How do you grip a surface where oily side chains sit among charges of both signs? The target here is a bacterial HicB family antitoxin from a type II toxin-antitoxin system, possibly just one domain of it. Its largely helical site mixes tyrosine, phenylalanine and proline with arginines and glutamates, so a binder has to cover the rings without stranding a charge away from water.

Target sequence: MATRKIDISYSESGHGWVARVTTTAPRKTSHVVRVSRAELERYGGGDVHELLRRSFEFLLDREANTSILPEFDLGTIERYFPEYRAAMKRS

Starting nanobody (VHH): QVQLQESGGGLVQPGGSLRLSCAASGFTLSNANMSWVRQAPGEGREWVSSIYPSTGKAYYADSVKGRFTIARDNVKNTLYLLMDSLKSDDTAVYYCARHTKEGRLPSVSWGQGTQVTVSS

Predicted structure:
Amino acid sequence: MATRKIDISYSESGHGWVARVTTTAPRKTSHVVRVSRAELERYGGGDVHELLRRSFEFLLDREANTSILPEFDLGTIERYFPEYRAAMKRS
Amino acid sequence: QVQLQESGGGLVQPGGSLRLSCAASGFTLSNANMSWVRQAPGEGREWVSSIYPSTGKAYYADSVKGRFTIARDNVKNTLYLLMDSLKSDDTAVYYCARHTKEGRLPSVSWGQGTQVTVSS
């Protein structure tokens, strides 16, 4: 069985990045996610693509893709899932 | 009106046990993302445990894994935190919290907290 399909495209915008993330189950969904440089640092630094991928793996472990907000700042995840920062900083 | 009322805290010796309760009203607890968060004197709030309705899975901070258990009683609409093998580092005010999305804006409702003191 293939892994979850999480398709990410992003571009640099101002002081951070704007990403479109598409997921497929239980149905195809698309999400716009804004990542600031401060948020990248808060959640472990490094590659923004990998942070986005791990973030959506985290969300999909906890809720259906249809429950993920259609547009949000990455830091919003921590407000809804208080363990998010700890999870992202662990490899 | 959403209300969360914690109880069950107290003074215990290291190695002891407590069961915290969080009585919920104004919503159905089994439909909500629920967590326990604690705050030691002079420190920020620290996440302890969460339980999520869509998967039913429970999650724990590394510092409490294997010692604490989060549980729900849907008949009584009450969230529990069962704490075993308590250590002095567990001393804190413990809050239960309800996490909701309202459209695109997440919100958190907190209880008043219950004090847990672990002292030799």

Everything said here about structures and binding comes from computed predictions, not measurements. Residues are numbered sequentially along each chain, without an antibody numbering scheme.

In the starting model, the binder's CDR3 lay against target Tyr80 and its neighbours, while CDR2 met target Arg62, Phe81 and Glu83. From the framework, Trp47 rested on target Pro82 and Glu83, and Asp62 paired with target Arg90. Each mutant was built on the best design so far and compared with it.

The first mutant was K101A/P106L, in CDR3. Binder Lys101 had formed a salt bridge with target Glu63, hydrogen-bonded to the backbone of Ser67 and leaned on Leu69 and Tyr80, while binder Pro106 lay against target Thr76 and Tyr80. The mutant was a poorer predicted binder and could not be placed reliably. Losing the lysine's polar contacts is a plausible cause, although the leucine may have contributed.

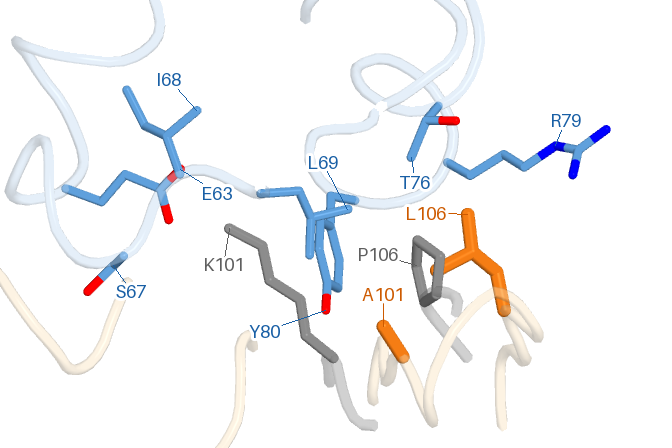
K101A/P106L near target Glu63, Ser67, Thr76 and Tyr80, with old side chains in gray, new ones in orange and target residues in blue. In every panel, a dashed line is a polar contact in that particular model; a bond that most other predictions lack is treated as absent in the text.

S50D/H99V changed CDR2 Ser50, which hydrogen-bonded to target Glu83, and CDR3 His99, which bonded to the backbone of target Arg79 and touched Tyr80 and Pro82. This pair was expected to reduce affinity sharply. No dependable complex emerged, but an aspartate beside target Glu83 would probably be repelled. The valine's share is unknown.

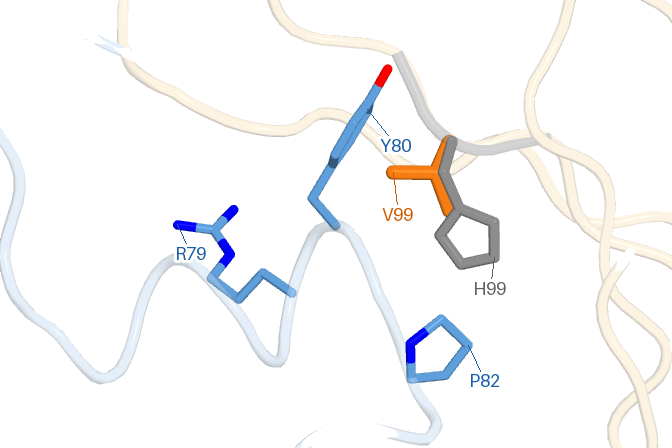
H99V laid onto the earlier design's pose, with target Arg79, Tyr80 and Pro82.

H99I replaced that histidine alone, at its seat beside target Arg79, Tyr80 and Pro82. It was a better predicted binder and became the best design so far. Ile99 gave up the hydrogen bond but stayed against target Tyr80 and Pro82, whose rings presumably suit a nonpolar neighbour. CDR2 contacts changed too, with binder Thr55 gaining packing and a hydrogen bond to the backbone of target Asp61, and binder Lys57 approaching the like-charged target Arg4.

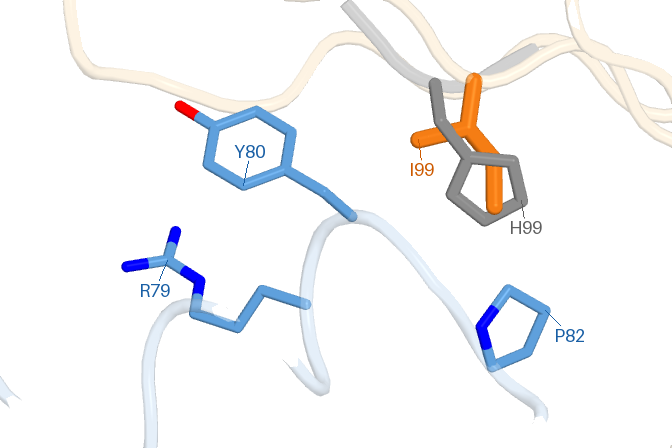
H99I with target Arg79, Tyr80 and Pro82.

Next came N33L/P106V. Asn33 in CDR1 had only grazed target Phe81, and binder Pro106 sat against target Arg79 and Tyr80. The result was a much poorer predicted binder, with no trustworthy pose to explain why. One possibility is that the new branched side chains fitted badly in a design already carrying Ile99.

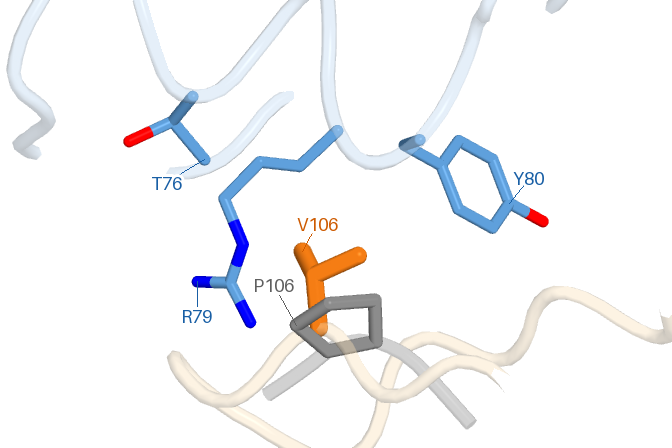
P106V with target Thr76, Arg79 and Tyr80.

I99H/T100V restored the histidine where binder Ile99 touched target Tyr80 and Pro82, and replaced the adjacent Thr100, which just brushed Tyr80. It was expected to reduce affinity. His99 met the same rings without recovering its hydrogen bond. Binder Pro106 regained target Thr76, but binder Thr55 let go of target Asp61, so the design may have surrendered a polar contact for too little in return.

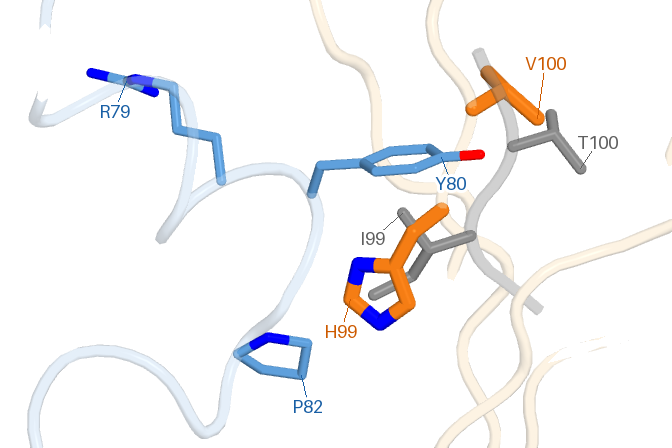
I99H/T100V with target Arg79, Tyr80 and Pro82.

I99H/L105R combined the same reversion with a change at CDR3 Leu105, whose backbone hydrogen-bonded to target Tyr80. This was a poorer predicted binder. His99 retained only target Pro82, Arg105 hardly reached target Tyr80, and binder Lys57 lost a salt bridge to target Asp61. A looser hold on the tyrosine, or added positive charge near target Arg79, could be responsible.

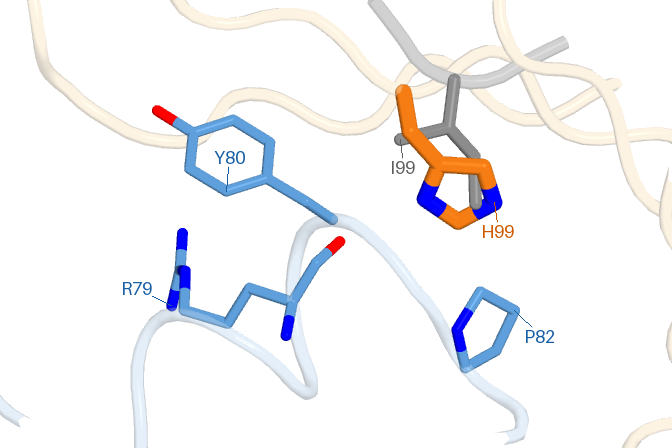
I99H with target Arg79, Tyr80 and Pro82.

K101F/P106Y put aromatic rings in place of binder Lys101, the partner of target Glu63, Ser67 and Tyr80, and binder Pro106, which met target Arg79 and Tyr80. Predicted affinity fell steeply, and the binding geometry was uncertain. Phenylalanine cannot reproduce the lysine's salt bridge or side-chain hydrogen bond, and either ring may have been too bulky.

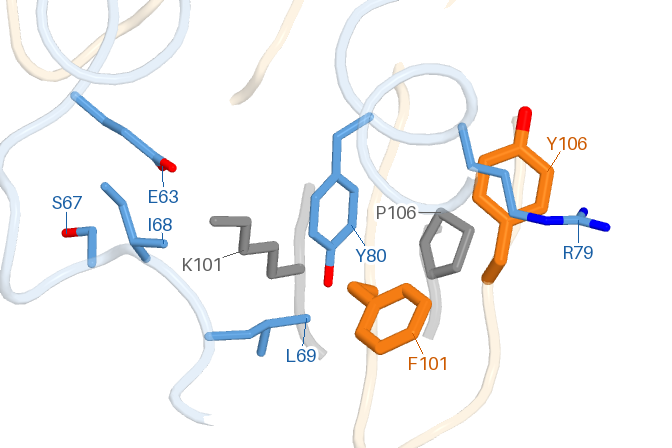
K101F/P106Y with target Glu63, Ser67, Arg79 and Tyr80.

S50Y/K101Y placed tyrosines at that same lysine and at binder Ser50, the hydrogen-bond partner of target Glu83. It was a far poorer predicted binder that found no convincing placement. The missing positive charge is again a suspect, as is crowding where a small serine had been.

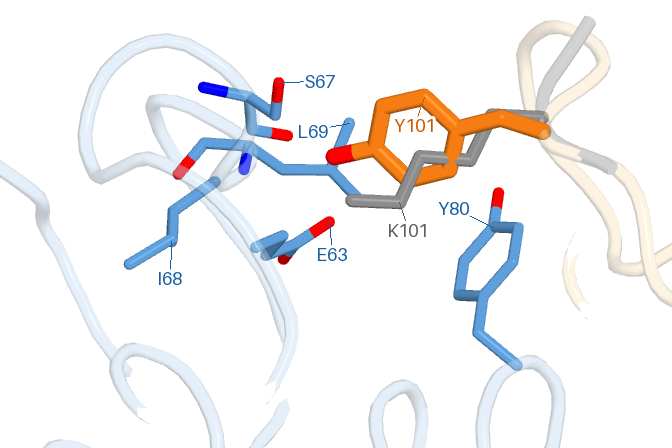
K101Y laid onto the earlier design's pose, with target Glu63, Ser67, Leu69 and Tyr80.

R104G removed a CDR3 side chain that lay on target Pro70 and hydrogen-bonded to the backbone of Glu71. Predicted affinity was essentially unchanged, so the H99I design stayed in place. Gly104 preserved the bond from its own backbone to target Tyr80, suggesting that the arginine's side-chain contacts were worth little on balance.

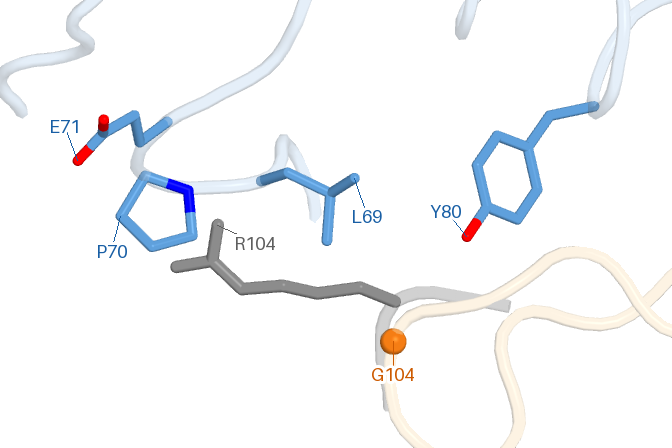
R104G with target Leu69, Pro70, Glu71 and Tyr80.

I99H/P106V altered binder Ile99, against target Tyr80 and Pro82, and binder Pro106, against target Arg79 and Tyr80. The combination was expected to enhance affinity and was carried forward. Val106 covered target Thr76, Arg79 and Tyr80, and its backbone hydrogen-bonded to Arg79. Binder His99 recovered its bond to that arginine's backbone and binder Asn33 settled on target Tyr80, although binder Thr55 left target Asp61.

This design differed from the start only by P106V, so the net gain can be assigned to valine. Unlike proline, it has a backbone NH and no ring restricting the main chain, which may have let the loop seat better. Its earlier failure had come alongside Leu33 and Ile99, so context evidently mattered.

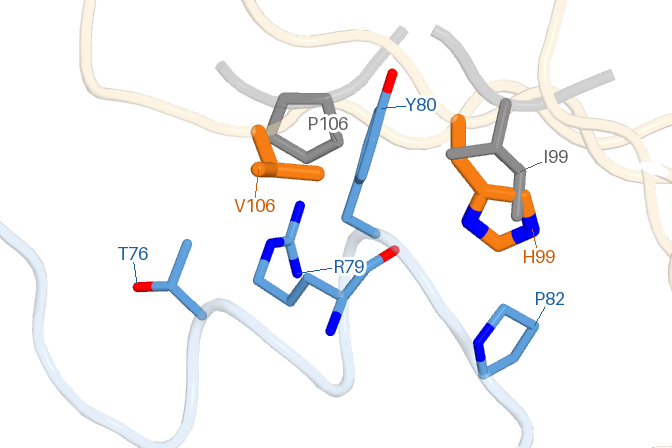
I99H/P106V with target Thr76, Arg79, Tyr80 and Pro82.

N33L/S54A/R104H/V106P involved all three CDRs. Binder Asn33 had touched target Tyr80, Ser54 had bonded to the backbone of target Arg62, Arg104 had skimmed target Leu69 to Glu71, and Val106 had held target Thr76, Arg79 and Tyr80. The mutant was a poorer predicted binder. Leu33 reached target Tyr80 and Phe81, but Ala54 made no lasting contact and His104 only grazed target Leu69. With proline back, binder positions 99 and 106 both lost their hydrogen bonds to target Arg79, probably part of the cost.

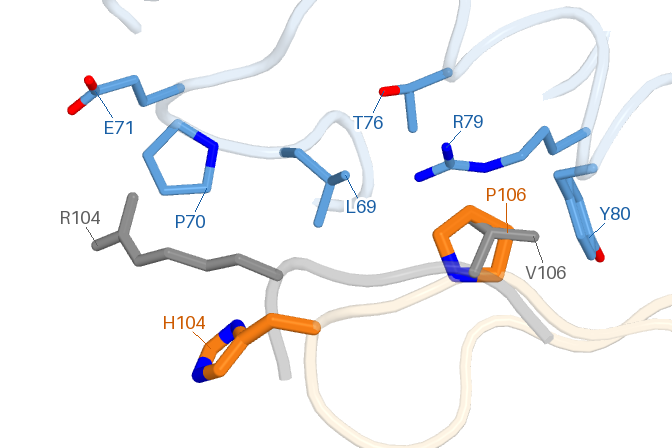
R104H and V106P with target Leu69, Pro70, Glu71, Thr76, Arg79 and Tyr80.

S107E introduced an acid at a CDR3 serine in slight contact with target Arg79. Expected affinity stayed about the same, and the replacement was not kept. The glutamate remained just as peripheral, a reminder that nearby opposite charges need not form a salt bridge.

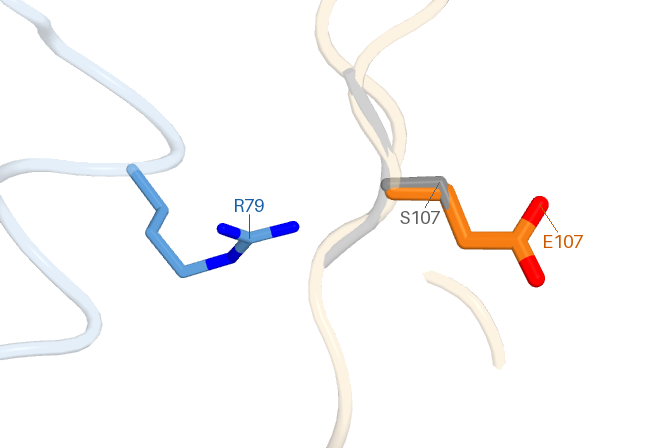
S107E with target Arg79.

N33L/T100V replaced binder Asn33, which rested on target Tyr80, and binder Thr100, at the fringe of the same ring. This was a much better predicted binder and became the best design so far. Leu33 spread across target Tyr80, Phe81 and Pro82, while Val100 remained marginal. Binder Tyr52 gained a hydrogen bond to target Arg62 and binder Val108 met target Arg79, though binder Lys101 left target Leu69.

Covering that nonpolar patch with leucine is an attractive explanation, but neither replacement was tested alone. Both had appeared in poorer designs that lacked the combination of His99 and Val106, so the benefit may depend on how CDR3 sits.

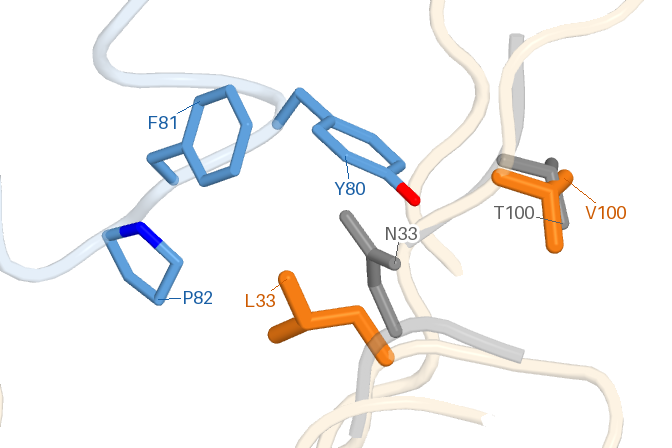
N33L/T100V with target Tyr80, Phe81 and Pro82.

L105D changed a binder leucine that by now had no consistent target contact. It left predicted affinity about level and was not adopted. Asp105 came only fleetingly near target Leu69 and Arg79, apparently too loosely to matter.

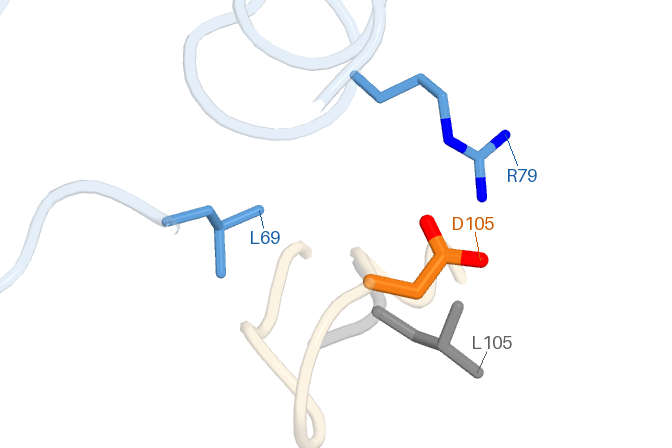
L105D with target Leu69 and Arg79.

In T55S/A58T/R104G/L105D, binder Thr55 and Ala58 in CDR2 and Leu105 in CDR3 had no stable target partners, and Arg104 merely skirted target Leu69 to Glu71. Together the replacements were expected to enhance affinity, and all four were kept. Asp105 now formed a salt bridge with target Arg79, while Gly104 stayed peripheral and Ser55 and Thr58 made no steady contact. R104G and L105D had each been neutral alone, the former on an earlier design. Glycine's flexibility may have helped the aspartate reach its partner, though an indirect CDR2 effect cannot be excluded.

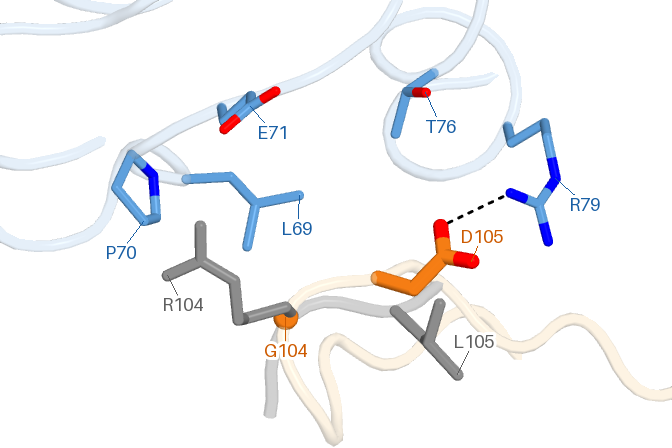
R104G and L105D with target Leu69, Pro70, Glu71, Thr76 and Arg79.

S107D added an acid at binder Ser107, which no longer contacted the target consistently. It was neither a better nor a poorer predicted binder and was set aside. Like glutamate before it, aspartate only brushed target Arg79, so this position seems badly placed for pairing.

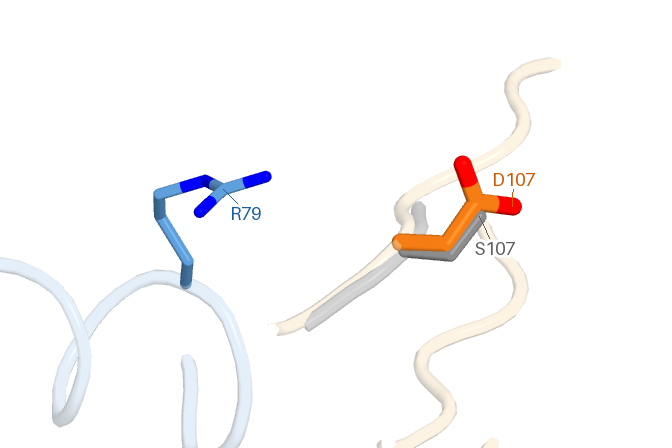
S107D with target Arg79.

V106D put an acid where binder Val106 lay on target Thr76, Arg79 and Tyr80 and bonded to Arg79 through its backbone. It was expected to reduce affinity greatly. Asp106 held no stable contact, and the neighbouring Asp105 lost its salt bridge. New hydrogen bonds from binder Ser50 to target Glu83 and binder Ser107 to target Arg79 did not compensate. A carboxylate is costly to remove from water, which likely made it unsuitable for this packing position even beside an arginine.

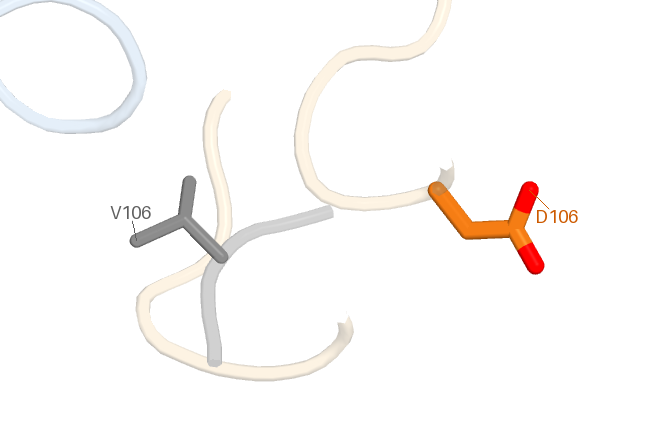
V106D with the old binder laid onto the new pose and no target residue close enough to be drawn.

L33T/K101R/D105L/V106P changed binder Leu33 on the target's Tyr80 to Pro82 patch, Lys101 at target Glu63, Ser67 and Tyr80, and Asp105 and Val106 around target Arg79. The mutant was a far poorer predicted binder, without a reliable pose. Disturbing several anchors at once probably explains this, and it leaves open whether arginine alone could stand in for Lys101.

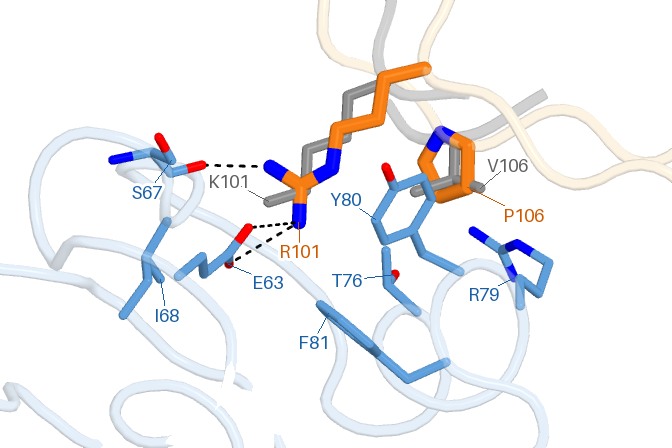
K101R and V106P with target Glu63, Ser67, Thr76, Arg79 and Tyr80.

The best design overall was therefore N33L/T55S/A58T/T100V/R104G/L105D/P106V, a much better predicted binder than the starting nanobody, with a confidently modelled interface.

Final sequence: QVQLQESGGGLVQPGGSLRLSCAASGFTLSNALMSWVRQAPGEGREWVSSIYPSSGKTYYADSVKGRFTIARDNVKNTLYLLMDSLKSDDTAVYYCARHVKEGGDVSVSWGQGTQVTVSS

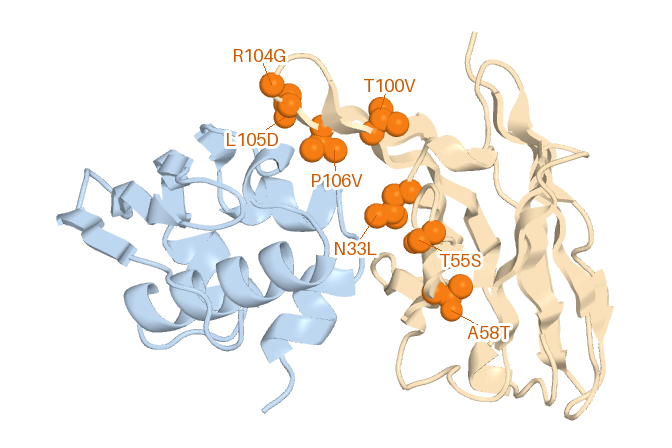
The whole final complex, with the target in pale blue, the binder in pale orange and side chains that differ from the start as orange spheres.

For this target, the predictions favor medium-sized nonpolar side chains around its Tyr80, Phe81 and Pro82. Binder Leu33 and Val106 supplied that cover in the company of His99, with positions 99 and 106 also hydrogen-bonding to target Arg79. Isoleucine at 99 helped the starting design but fared badly with Leu33 and Val106. Around this core, the models favor complementary charges, with binder Lys101 facing target Glu63 and binder Asp105 facing target Arg79, perhaps aided by glycine at 104. The binder's aromatic Trp47, Tyr52 and Tyr59 covered target Arg62 and the stretch around Glu83, and its Asp62 paired with target Arg90, though none of these was varied.

The predictions argue against an acid at binder position 106 and prefer valine there to proline. Every mutant that replaced binder Lys101 or put an acid or a large ring at Ser50 also did worse, although always alongside other changes. Acids at binder position 107 added nothing, so charge appears useful only where the loop can hold it against a partner.